Changes to a minibinder on a cupin domain

The binder covers a mixed surface on its target, a cupin type-2 domain-containing protein from Marinilactibacillus. One side of this surface is acidic, the middle holds a tryptophan beside an aspartate, and the far side is a polar loop rich in asparagine and tyrosine. The binder is a 74-residue minibinder, and it meets this surface mainly with its first and third helices and the loop after the first.

Target sequence: MIEQILLKEDQPYPNSMLPVLFYPGAFREILETDEPAQNGIDLFEEHGYANAWVDGIFPYHHFHSNTHEVLACISGEASVQLGGSNGKIIKFTTGDVVLLPAGTAHKRVKASKDFKIIGAYPDGKNYNTYRSEDVTSDEQYQRLKQEIKNVPVPTLDPVQSKGGAVKKYWY

Starting binder sequence: VSDEDLHLIREANEAFNYLANGGFGGRRPTPEEAAAAREEFDEAIEELSRSRSKRARRAARRYQRRMRRWLAEQ

Modelled complex:
Amino acid sequence: MIEQILLKEDQPYPNSMLPVLFYPGAFREILETDEPAQNGIDLFEEHGYANAWVDGIFPYHHFHSNTHEVLACISGEASVQLGGSNGKIIKFTTGDVVLLPAGTAHKRVKASKDFKIIGAYPDGKNYNTYRSEDVTSDEQYQRLKQEIKNVPVPTLDPVQSKGGAVKKYWY
Amino acid sequence: VSDEDLHLIREANEAFNYLANGGFGGRRPTPEEAAAAREEFDEAIEELSRSRSKRARRAARRYQRRMRRWLAEQ
Repeated sequence: MIEQILLKEDQPYPNSMLPVLFYPGAFREILETDEPAQNGIDLFEEHGYANAWVDGIFPYHHFHSNTHEVLACISGEASVQLGGSNGKIIKFTTGDVVLLPAGTAHKRVKASKDFKIIGAYPDGKNYNTYRSEDVTSDEQYQRLKQEIKNVPVPTLDPVQSKGGAVKKYWY
Repeated sequence: VSDEDLHLIREANEAFNYLANGGFGGRRPTPEEAAAAREEFDEAIEELSRSRSKRARRAARRYQRRMRRWLAEQ
């Protein structure tokens, strides 16, 4: 039940030719443990997604041009807009996982007070952050698109065994 | 791992990523901004190192190693 979401570029938001991968309820078993945050972080690390944190999603459109990002909702819920202000709004609820390819704009539109997510990155990449006002020329925008294209596709899926949905949809 | 431990991990993560990748749009921090971020990192890690949670103390040691490695590469 992996959902693919393709998001066209919408300058200044490059988005990606790779689909966003949405895994509804993938963290259900983790949430039944005594330490779901730490156990979720450990699961991502076993799959090669590290440099993890627990927090919310920024309330402004932003993207990372140098890495993919996986998010897991471990408490509450949010409406998240993907792909920029003309993009798609998804419901992101406890147990859901979403894998964002590099360049995917995302913003929290609204959230419950207890909204809490884990974020992590392939190979623990130190992520950069761009907002719309940080993209100031067409030349810069084209360089960002090229950076995004060059981000390596991970060999392991963040949730499924081995390559999973990543191998199926991103290769 | 307590909620306070998770907040300290987030603070250390944000400070480190700011030092490593700069601010929004890749803007390099000034020396004063870098010093402030380093202080925030060090304070978060010092407090996390005193956590009652073994997993939190392990996270603190991982961040200390990341910082040392990054500094050696500069």

Both the structures and the outcomes below are computed from models of the two proteins together; nothing here has been measured. In the starting model, binder L6 sits against target A37 and V54, and binder R10 pairs with target D55 beside W53. Binder N17 and N21 meet the target's N126–N128 loop, binder F24 lies against Y60, T129 and R131, and binder R55 faces the acidic E35 and D42. Each mutant is compared with the current lead, which is the starting design at first.

1. Does the arginine at the middle of helix 1 need its charge? The change is R10M, which swaps it for a long, uncharged side chain. This mutant ranks worse, and the starting design stays the current lead. R10 packs on target W53 and D55, forms a salt bridge with D55 and hydrogen-bonds to Y127. M10 keeps only the packing on D55. New contacts appear elsewhere, including a salt bridge from binder R62 to target E45, but they don't make up the difference. Probably an acidic partner is poorly served by a side chain with no charge.

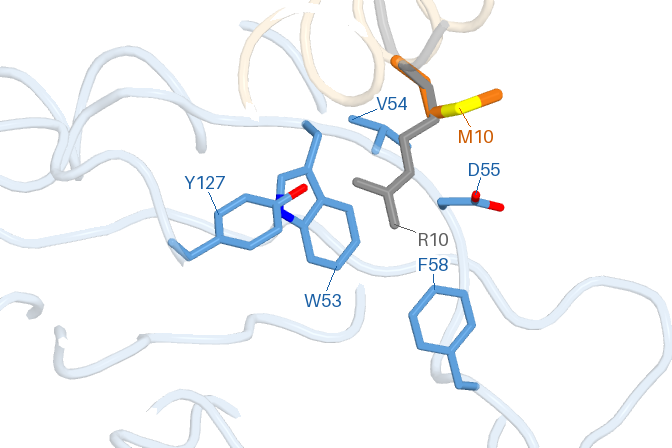
R10M in the binder, with the old side chain in gray, the new one in orange and target residues W53, V54, D55, F58 and Y127 in blue. Here and below, any dashes link polar atoms that lie close in one sampled model; the description keeps to bonds found in a majority of the models.

2. Can the start of the binder take a smaller first residue and a larger sixth one? This mutant combines V1A, at the tip of the chain, with L6Y on helix 1. It is predicted to bind worse, so it is not carried forward. V1 had packed on target Q38 and hydrogen-bonded to E35 through its backbone; A1 has only slight contact with E35. Y6 still packs on A37 and V54 and adds a hydrogen bond to the backbone of Q38. Binder N13 and R66 also lose contacts, perhaps because the bulkier ring shifts the fit, though the two changes can't be separated here.

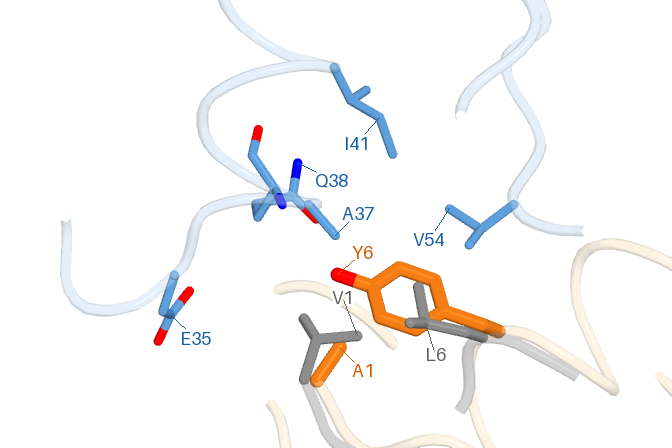
V1A and L6Y in the binder, near target residues E35, A37, Q38, I41 and V54.

3. What if helix 3 gains an aromatic ring and trades one basic residue for another? The changes are A59Y and R66K. Together they rank better, and this mutant becomes the current lead. A59 had no steady contact with the target, whereas Y59 packs on I41. K66 hydrogen-bonds to target N51 and N126, giving up R66's packing on N51 and its bond to the backbone of G124. The new ring against a greasy isoleucine is a likely contributor, but the pair was tested only together.

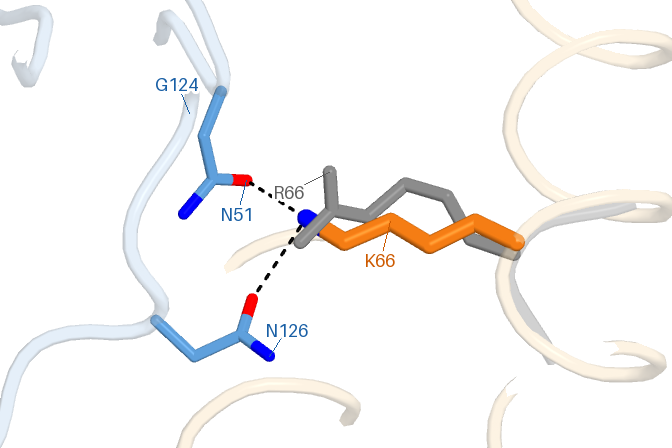
R66K in the binder, near target residues N51, G124 and N126.

4. How much do three small changes matter when spread along the binder? They are V1Q at the tip, A20S on helix 1 and G25A in the loop that follows. The modelled interface deteriorates severely, and the current lead is unchanged. Before, V1 touched E35 and Q38, A20 packed on N126, and G25 shared a backbone-to-backbone hydrogen bond with T129. For the mutant, the model can't place the binder reliably, so there are no new contacts to read, and nothing shows which change is to blame.

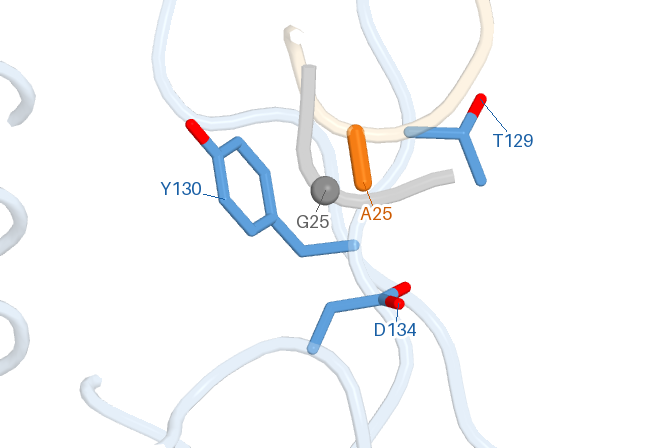
G25A in the binder, near target residues T129, Y130 and D134.

5. What does L6 contribute by its size alone? L6A trims this helix 1 side chain to a stub. The change is expected to hurt badly, and it is dropped. L6 packs on target A37 and V54, while A6 just grazes V54. Hydrogen bonds made by binder V1, R10 and N13 vanish too. The simplest reading is that a small side chain leaves this greasy patch unfilled.

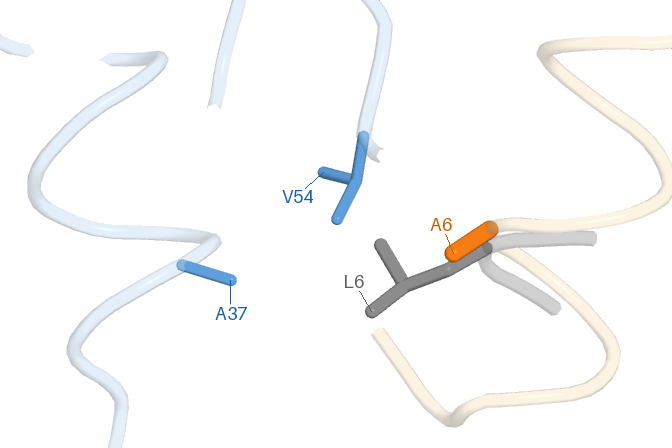
L6A in the binder, near target residues A37 and V54.

6. Could a charge replace the ring in the loop after helix 1? F24R puts an arginine where phenylalanine packs on target Y60, T129 and R131. It ranks far worse, and the current lead stands. R24 does find partners, forming salt bridges with E133 and D134, but it also lies close to R131, which carries the same charge, and it loses Y60 and T129. Repulsion from R131 and the missing aromatic contact may together outweigh the new pairs.

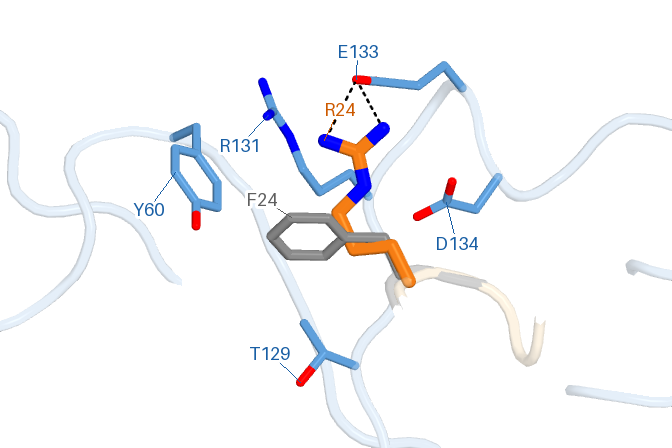
F24R in the binder, near target residues Y60, T129, R131, E133 and D134.

7. Is a well-bonded asparagine in helix 1 worth keeping? N13V swaps it for a greasy side chain of similar size. This mutant is predicted to bind better, and it becomes the current lead. That may surprise, since N13 hydrogen-bonds to N51 and Y127 and packs on W53, while V13 merely packs on Y127. Binder N17 gains a hydrogen bond to N126, and K66 gains one to the backbone of G124. A greasy side chain may simply suit the neighbouring aromatic residues better than a polar one.

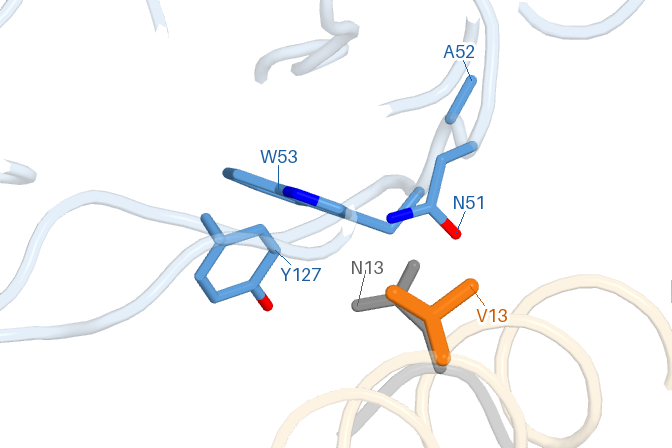
N13V in the binder, near target residues N51, A52, W53 and Y127.

8. Would an acid do the work of the amide near the end of helix 1? N21D tests this with almost no change in size. The mutant ranks worse and goes no further. N21 hydrogen-bonds to the backbone of both N126 and Y127; D21 keeps only the bond to Y127, though it still packs on the loop. Binder N17 also loses its hydrogen bond to N126. A negative charge seems to suit this polar loop less well than a neutral amide.

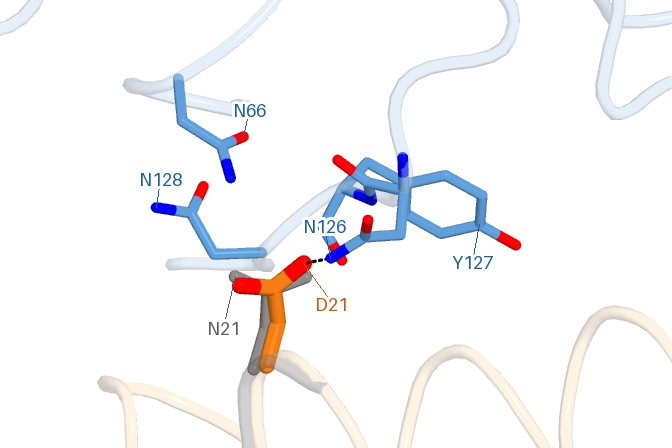
N21D in the binder, near target residues N66, N126, Y127 and N128.

9. Can position 13 be small and polar while the loop glycine becomes bulkier? The changes are V13S and G25V. The pair is expected to hurt a great deal, leaving the current lead in place. V13 had packed on Y127, and G25 had its backbone hydrogen bond with T129. No dependable arrangement of the complex comes out of the model, so the contacts can't say which change matters more.

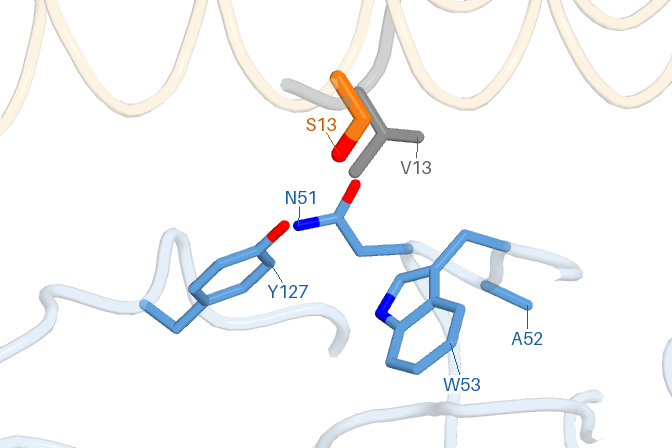
V13S in the binder, near target residues N51, A52, W53 and Y127.

10. Does it matter which basic residue sits at position 66? K66R restores the arginine of the starting design on helix 3. The result is about level with the current lead, which is kept. K66 packs on N51 and hydrogen-bonds to N126 and the backbone of G124; R66 packs on G124 and bonds to the backbone of D123 instead. Binder V1 regains its bond to E35 while R58 loses a salt bridge with D42. Both side chains are long and positive, which may be why the exchange is so even.

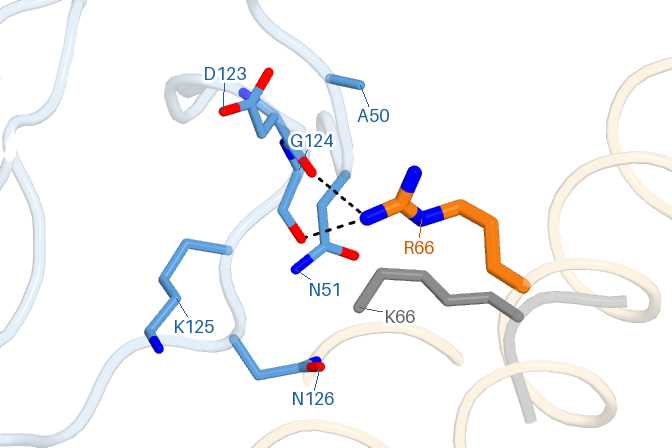
K66R in the binder, near target residues A50, N51, D123, G124, K125 and N126.

11. What if the loop is rewritten more heavily? This mutant carries F24R, G25Y and R27N. It ranks far worse and is set aside. F24 had packed on Y60, T129 and R131, G25 had bonded to T129 through the backbone, and R27 had no steady contact. Once more the model gives no reliable placement. F24R was already very costly on its own, so it probably contributes, but the share due to the other two is unknown.

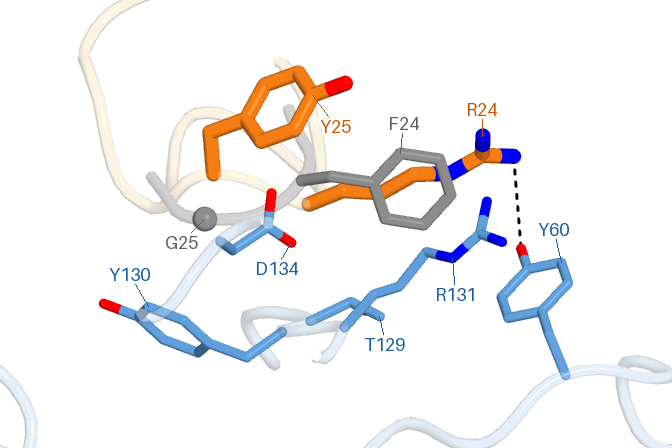
F24R and G25Y in the binder, near target residues Y60, T129, Y130, R131 and D134.

12. Can the ring at position 24 take on a hydroxyl group? F24Y comes with two helix changes, H7R and A56V. The modelled interface improves, and this mutant becomes the current lead. Y24 keeps the packing on Y60, T129 and R131 and adds a hydrogen bond to Y60. R7, like H7, has no steady contact, and V56 only skims Q38. Binder I9 now packs on W53 and V13 on N51, while R55 loses its salt bridge with E35. The contacts point to Y24 as a likely source of the gain, but no mutant isolates it.

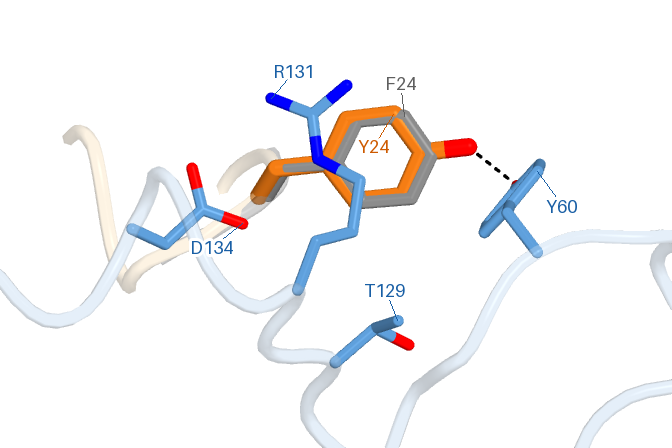
F24Y in the binder, near target residues Y60, T129, R131 and D134.

13. Does the neighbouring glycine have room for a side chain? G26T adds one in the same loop. The ranking hardly moves, so the current lead stays. G26 has little contact with Y130, whereas T26 packs on both N128 and Y130, and binder R55 gains a hydrogen bond to the backbone of Q38. Why these additions bring no benefit isn't clear from the contacts.

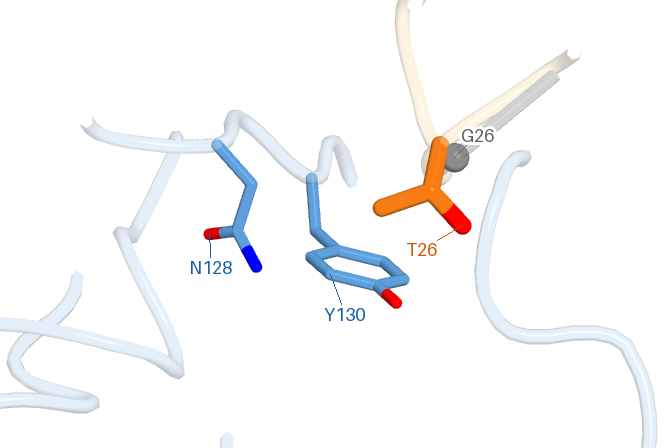
G26T in the binder, near target residues N128 and Y130.

14. Can tyrosines stand in for two arginines facing the acidic patch? The changes are R55Y and R62Y, both on helix 3. The mutant is predicted to bind worse and is not adopted. R55 forms a salt bridge with D42 and a hydrogen bond to N39, and R62 forms a salt bridge with E45. Y55 packs on Q38 and D42, while Y62 hardly meets the target, near A50. Losing two positive charges opposite acids is a plausible cause, though the changes were made together.

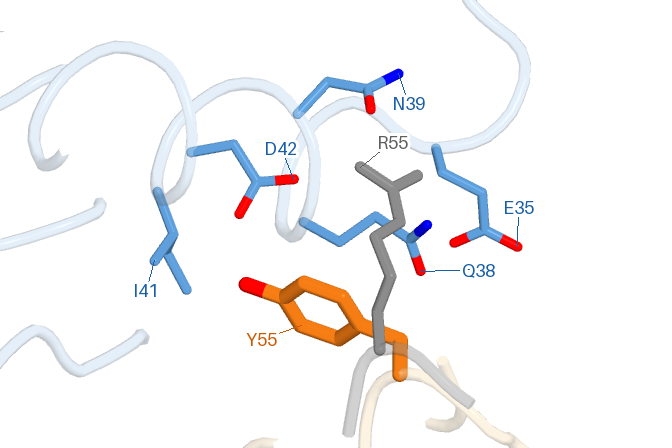
R55Y in the binder, near target residues E35, Q38, N39, I41 and D42.

15. What if one ring becomes an acid and another a plain greasy side chain? F16D sits on helix 1 and Y24L in the loop after it. This pair ranks worse, and the current lead holds. F16 packs on N126, and D16 trades that for a hydrogen bond to the same residue. L24 still packs on T129 and R131 but loses Y60 altogether. The loss of aromatic contact is a reasonable suspect, with the blame shared between the two positions.

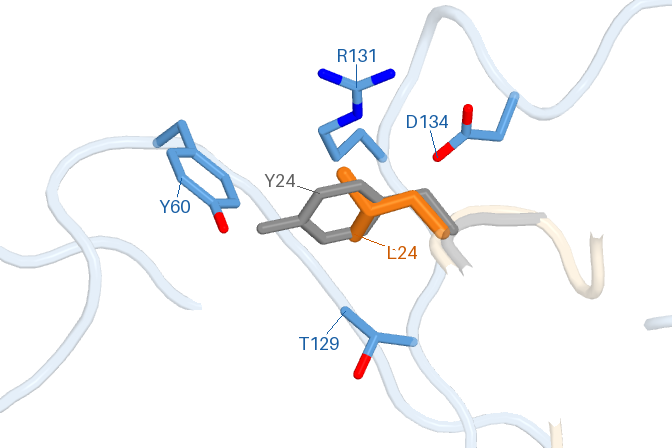
Y24L in the binder, near target residues Y60, T129, R131 and D134.

The best design overall is therefore the lead set by the mutant with H7R, F24Y and A56V, which also carries A59Y, R66K and N13V. It ranks far better than the starting design.

Final binder sequence: VSDEDLRLIREAVEAFNYLANGGYGGRRPTPEEAAAAREEFDEAIEELSRSRSKRVRRYARRYQRKMRRWLAEQ

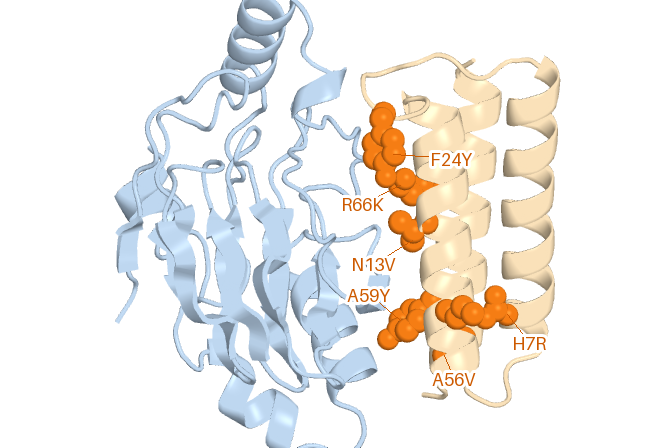
The whole final complex, with the target in pale blue, the binder in pale orange and the side chains that differ from the start as orange spheres.

What does this target want from a binder? The predictions favor a leucine at position 6 to fill the patch by A37 and V54: alanine is very costly there, and tyrosine did poorly alongside another change. They favor arginine at 10, opposite D55, and valine over asparagine at 13, near W53 and Y127. At 21, a neutral amide suits the 126–128 loop better than an acid.

Position 24 calls for an aromatic ring against Y60, T129 and R131. Arginine there fares very badly, and leucine did poorly in a pair; tyrosine's edge over phenylalanine comes from a combined mutant. Glycine at 25 looks best left alone, since every mutant that replaced it fell far behind, though always with other changes present.

On helix 3, positive side chains at 55 and 62 match the acidic D42 and E45, with the doubt that they were only replaced together. Tyrosine at 59 is promising against I41, but arrived with another change. At 66, lysine and arginine look interchangeable. Above all, the predictions advise against counting hydrogen bonds alone: N13V gives up several and still ranks better.